The starting design is a 90-residue minibinder that lays its second helix and the loop after it across the target, a Campylobacter protein containing a type IV restriction endonuclease Mrr domain.

Target: MNDYLRNKGEVSSRIKPKNKYDWKKAKGNKYEFYIAQFYKNEGYKVYMKGYNEGYQDEGIDLIAYKGKKEMILIQCKNWESGATLSSIKKFVYDCRNYEMKNYKMIRNKQIKKIYCISNEIEIQEINNYIASIKNEIEFLNIPLLK

Starting design: MLSLEEYENMSPEGKKEYLEFLKDQVELFEDVDDIPPDSMDMLEAVKMAIENTDDEEIVRKMKESLEKILENAEKIEPEIIEKIREIISQ

Here is the predicted structure of the unmutated complex.
């Protein structure tokens, strides 16, 4: 047993594990960066608000910009249990607070607000709520591809 | 954000990717009216990266962005301004 592992150890030393350290995944940020790349591929510049600001305000994780007029406020959830109605309501509240705080900047913007989740769970209660607020936000499922 | 130890343990490709990420994020702050530069943690990461890279081109580009940000200093928190000046001066 151990002799086989020791021989594998000699081969493994050629595969330098440090070369595969993924700084994007180190603290559970994998989904945020995955979604950021998704929007970069669509031509957006993406500010990693949650990552850069230390997650003290967990309401908005990304802000995506395209040109001078397009802005998207994004929350990213990689939850096994899926979204909850309370988390959706919190996102709506956090986006409204962001808009109030940044009124001068956003008044010339076309703002989209996207709650993005990795799991394919649709919840009727959430869809009903979003409809009741006239689709002020969008609920979007983008699976984390492996 | 990465500590110095985490940064130093990356491959050259990983370090370049992280530096490009930091540069791209700093460049967003040039439009202060769109994204105010108020992340001290990010600026500390920028400082660490500039101090520990041989890539003079990316350092120059990041400092250029930081200087542009300072053109709007009256719109930025004083402690953030002081950190930016510290980074540029090193």

From helix 2, the binder's Glu17, Tyr18 and Phe21 meet the target's Trp23, while Gln25, Leu28 and Phe29 lie along the target strand carrying Tyr47. The following loop reaches the target's Tyr65 and Asn52. All structures and changes in binding described here come from prediction, not measurement. Each trial mutates the parent sequence, the best design so far, and is ranked against it.

## Trial 1: I35G

What happens when Ile35, in the binder's loop after helix 2, becomes glycine?

Result: The variant ranks about the same, and the parent sequence stays. Packing against the target's Tyr47 and Tyr65 disappears with the side chain. The binder's Asp33 gains a salt bridge to the target's Lys68, which may offset the loss.

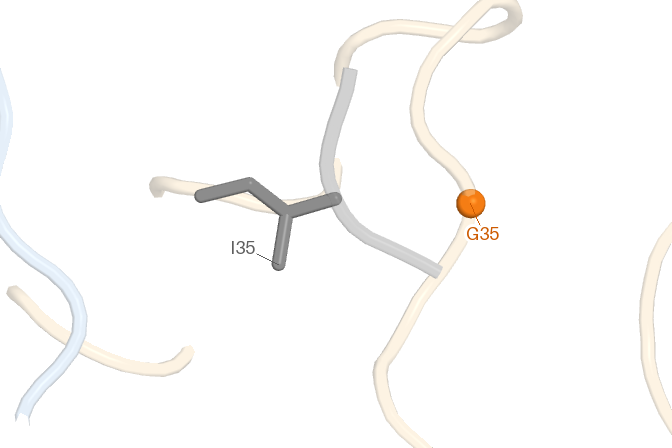
I35G with no target residue near enough to draw; close-ups show the old side chain in gray, the new in orange and target residues in blue. Only one of the repeated predictions is pictured each time, with dashes for its possible hydrogen bonds; only those that persist from model to model count as bonds in the text.

## Trial 2: Q25R

How does arginine fare in place of Gln25, on helix 2?

Result: It ranks far worse, with no reliable placement on the target. Glutamine hydrogen-bonds to the target's Asn52 and to the backbone of Val46 and Met48, while resting against Tyr47 and Met48. Its amide both donates and accepts hydrogen bonds, a pattern the longer, donor-only arginine probably cannot reproduce.

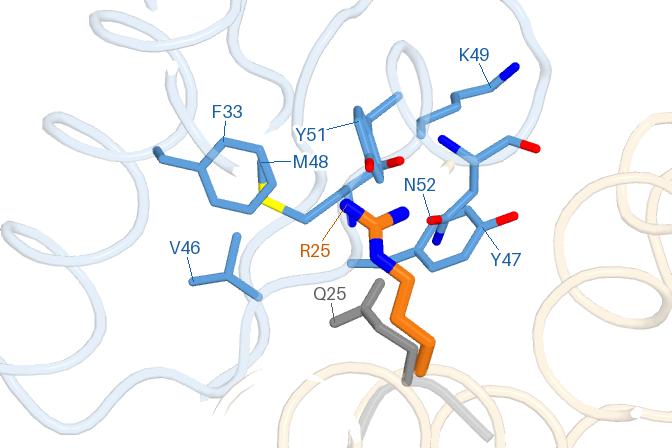
Q25R overlaid on the parent's pose, with target residues including Val46, Tyr47, Met48 and Asn52.

## Trial 3: Q25L

What about leucine at the same position?

Result: This also ranks far worse, and the binding mode becomes uncertain. Leucine is close to glutamine in size, but its side chain cannot hydrogen-bond, so it would likely leave the target's backbone groups without a partner.

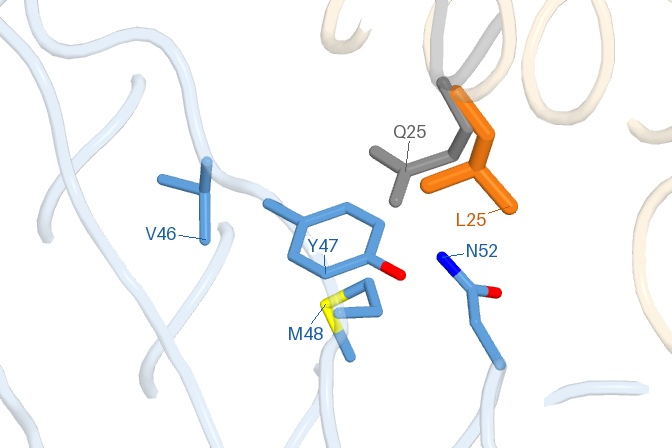
Q25L overlaid on the parent's pose, with the target's Val46, Tyr47, Met48 and Asn52.

## Trial 4: D41I

Does swapping Asp41 on helix 3 for isoleucine matter?

Result: The ranking hardly moves, so the mutation is dropped. Aspartate only grazes the target's Asn52 and Gly54, and isoleucine only grazes Asn52 and Glu53. Elsewhere, the binder's Pro36 gains contact with the target's Met105, while Glu17 loses its hydrogen bond to the target's Trp23.

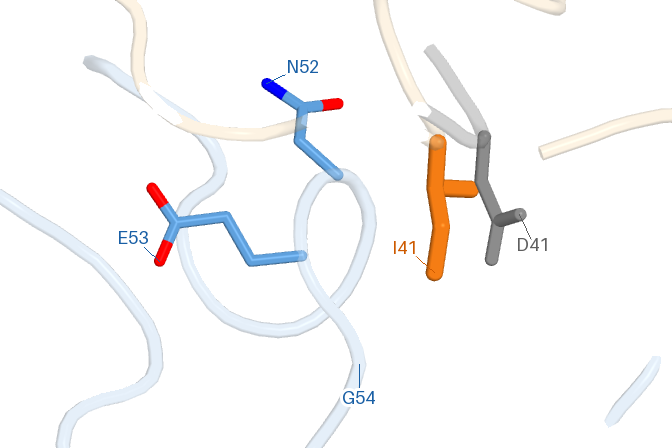
D41I with the target's Asn52, Glu53 and Gly54.

## Trial 5: Q25W

How does the design respond to tryptophan at position 25?

Result: The variant ranks far worse and cannot be docked with confidence. A bulky indole, like arginine and leucine, presumably cannot match the amide's hydrogen bonds to the target strand.

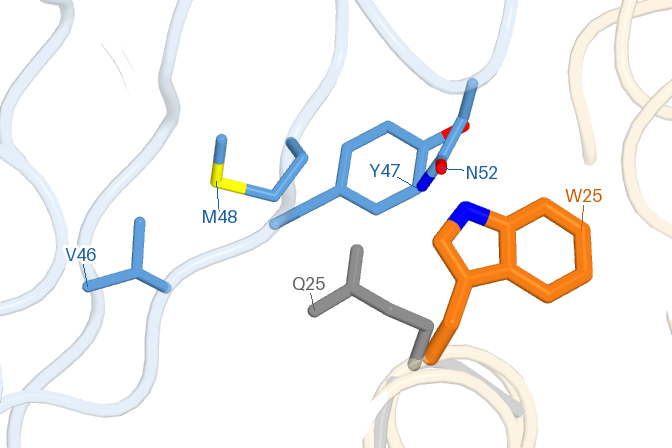
Q25W overlaid on the parent's pose, with the target's Val46, Tyr47, Met48 and Asn52.

## Trial 6: D33K

What does reversing the charge of the binder's loop residue Asp33 do?

Result: The ranking is essentially unchanged, and aspartate stays. It merely brushes the target's Met105, and lysine finds no lasting partner, so charge seems to matter little here.

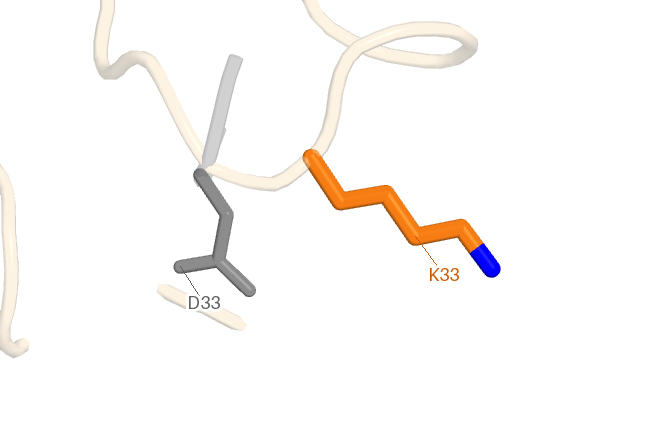
D33K, with no target residue close enough to be shown.

## Trial 7: F21A

What follows from trimming Phe21 on helix 2 to alanine?

Result: The design ranks far worse, and its position on the target is no longer clear. The phenyl ring nestles among the target's Trp23, Phe33, Met48 and Tyr51. A methyl group would leave this hydrophobic pocket mostly empty.

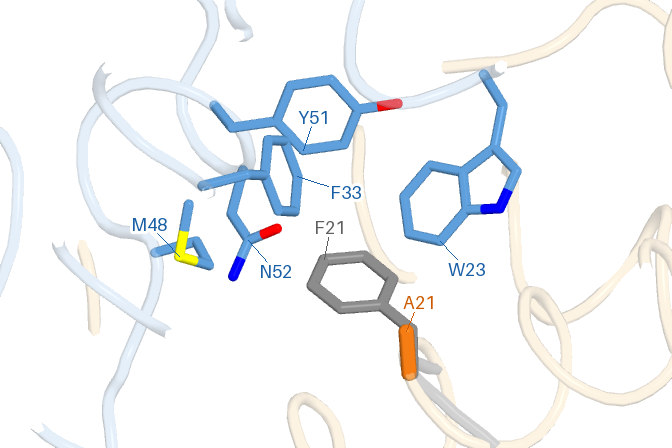
F21A overlaid on the parent's pose, with the target's Trp23, Phe33, Met48, Tyr51 and Asn52.

## Trial 8: S39A

What if the binder's Ser39, in the loop before helix 3, becomes alanine?

Result: The two rank about level, and serine is retained. Removing the hydroxyl costs a hydrogen bond to the backbone of the target's Asn52. Two gains may compensate: a backbone hydrogen bond from the binder's Met1 to the target's Tyr51, and a salt bridge from the binder's Asp38 to the target's Lys49.

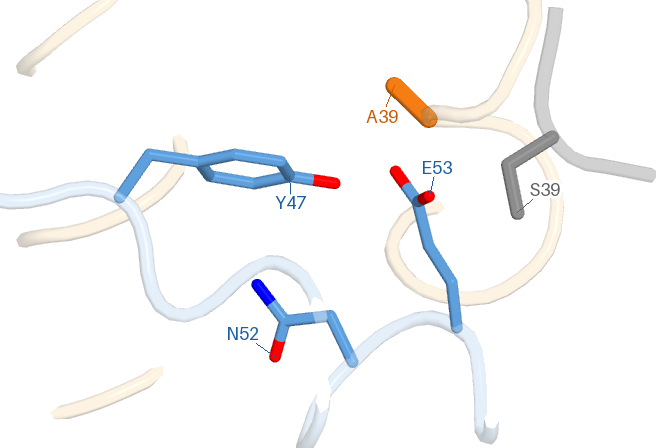
S39A with the target's Tyr47, Asn52 and Glu53.

## Trial 9: M10S

How does serine compare with Met10, in the loop before helix 2?

Result: There is no real change in rank, so methionine remains. Its packing on the target's Trp23 gives way to glancing contact with Asn19 and Tyr21, and the binder's Pro36 picks up the target's Met105. Methionine's contact appears dispensable, perhaps because other residues also cover Trp23.

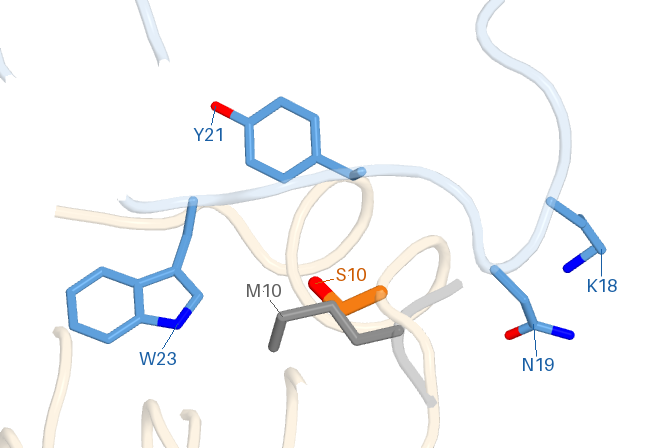
M10S with the target's Lys18, Asn19, Tyr21 and Trp23.

## Trial 10: E17S

What is the effect of shortening Glu17 on helix 2 to serine?

Result: The variant ranks better and becomes the parent sequence. Serine keeps a hydrogen bond to the target's Trp23 but gives up the packing on that ring and a salt bridge to Lys24. These losses do not explain the improvement, though a short side chain may form the bond with less loss of flexibility.

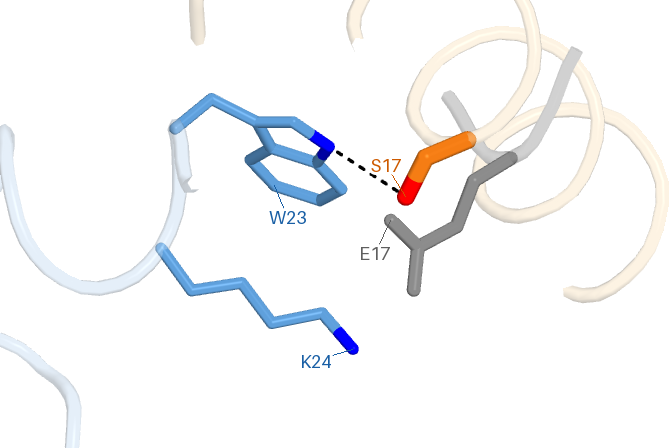
E17S with the target's Trp23 and Lys24.

## Trial 11: F21L

How does leucine do in place of the binder's Phe21?

Result: It ranks far worse, leaving the predicted pose in doubt. Leucine is hydrophobic but smaller and not flat. Together with alanine, it suggests that the pocket beside the target's Trp23 and Tyr51 needs the size or shape of an aromatic ring.

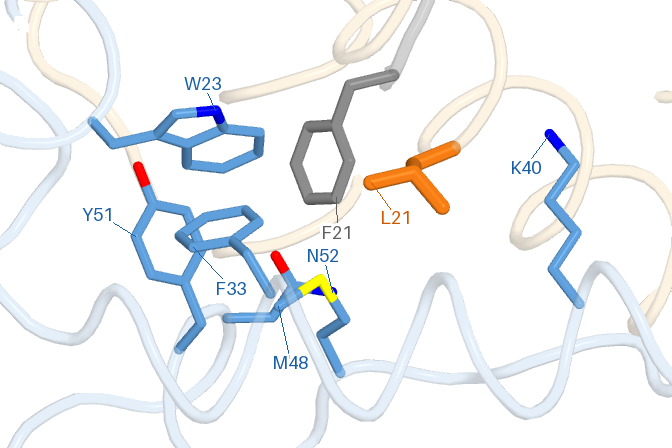
F21L with target residues including Trp23, Phe33, Met48 and Tyr51.

## Trial 12: Y18F

What happens when Tyr18 on helix 2 loses its hydroxyl?

Result: Phenylalanine ranks better and joins Ser17 in the parent sequence. The ring still lies against the target's Trp23 and now reaches Tyr51, perhaps because a less polar tip settles more easily among aromatics. The binder's Leu2 and Glu6 also gain packing on the target's Tyr21, with Glu6 adding a hydrogen bond.

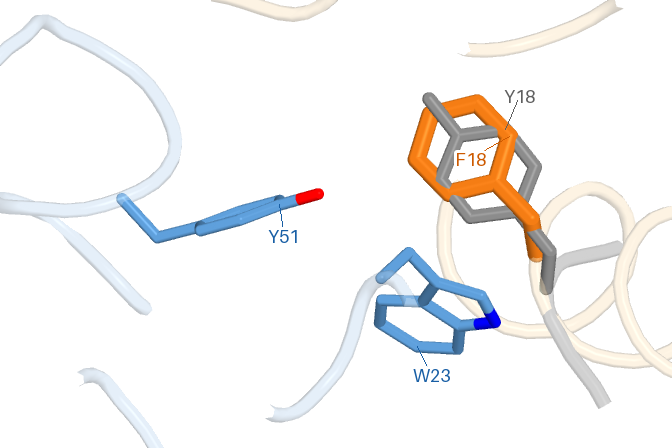
Y18F with the target's Trp23 and Tyr51.

## Trial 13: D34I

What does isoleucine do in place of Asp34, in the loop after helix 2?

Result: This mutation ranks better and is carried forward. Contact with the target's Tyr65 persists, while a salt bridge to Lys109 goes. The neighboring binder residue, Ile35, gains a backbone hydrogen bond to Tyr65 and packs against the target's Met71 and Tyr98. This reseating of the loop may outweigh the contacts lost by the binder's Met1 (target Tyr51 and Asn52) and Leu28 (target Tyr65).

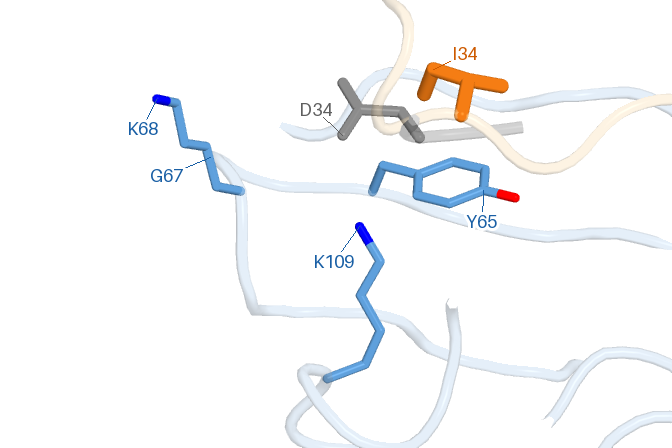
D34I with the target's Tyr65, Gly67, Lys68 and Lys109.

## Trial 14: P37N

How does asparagine fare in place of Pro37 in the same loop?

Result: The design ranks far worse, with no dependable binding mode. Proline rests on the target's Tyr47 and restricts the binder's backbone. Flexible, polar asparagine may sacrifice both the packing and the loop's shape.

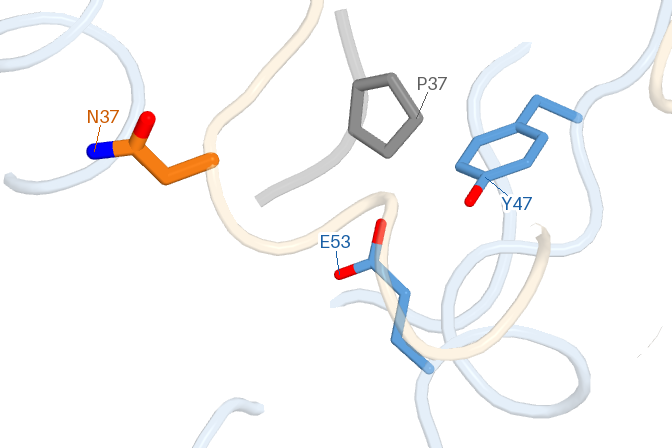
P37N overlaid on the parent's pose, with the target's Tyr47 and Glu53.

## Trial 15: G14S

What changes when Gly14 on helix 2 becomes serine?

Result: The rank holds about steady, and glycine stays. Either residue hydrogen-bonds to the target's Trp23 through its own backbone, which likely explains the tolerance. The binder's Met1 regains contact with the target's Tyr51 and Asn52, without evident benefit.

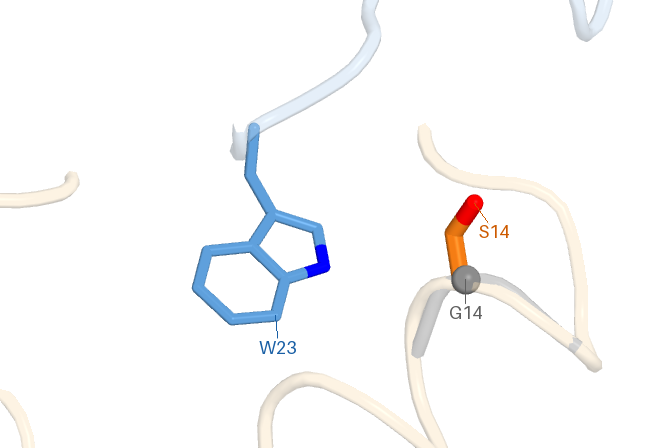
G14S with the target's Trp23.

## Trial 16: Q25R

How does arginine at position 25 fare now that the parent sequence carries Ser17, Phe18 and Ile34?

Result: Again it ranks far worse, and no convincing pose emerges. The gains elsewhere apparently cannot replace glutamine's hydrogen bonds to the target's Val46, Met48 and Asn52.

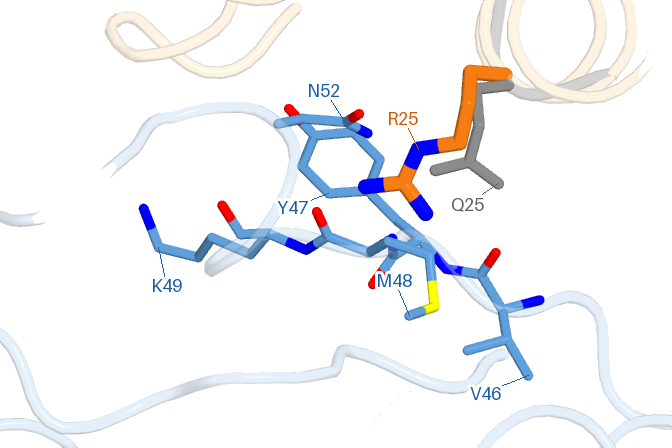
Q25R overlaid on the current parent's pose, with target residues including Val46, Tyr47, Met48 and Asn52.

## What the target wants

The best design combines E17S, Y18F and D34I. It ranks far better than the start, and its interface is predicted with confidence.

Final design: MLSLEEYENMSPEGKKSFLEFLKDQVELFEDVDIIPPDSMDMLEAVKMAIENTDDEEIVRKMKESLEKILENAEKIEPEIIEKIREIISQ

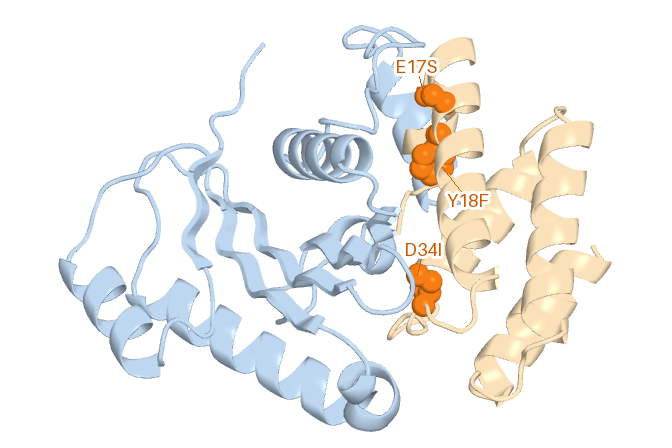
The final complex, with the target in pale blue, the binder in pale orange and the side chains changed from the start as orange spheres.

The predictions favor keeping three binder residues: aromatic Phe21 in the pocket of the target's Trp23, Phe33, Met48 and Tyr51; the Gln25 amide against the backbone of Val46 and Met48; and Pro37 on the target's Tyr47. Around these, they favor a small hydrogen-bonding side chain at binder position 17, a nonpolar ring at 18 and a branched hydrophobic residue at 34. Positions 10, 14, 33, 35, 39 and 41 tolerate the one substitution tried at each, though Ile35 is tested only before it gains its wider contacts.

Salt bridges to the target's Lys24 and Lys109 appear expendable. What the predictions warn against is a smaller, non-aromatic side chain at 21, losing the amide at 25, or trading the proline at 37 for a flexible polar residue.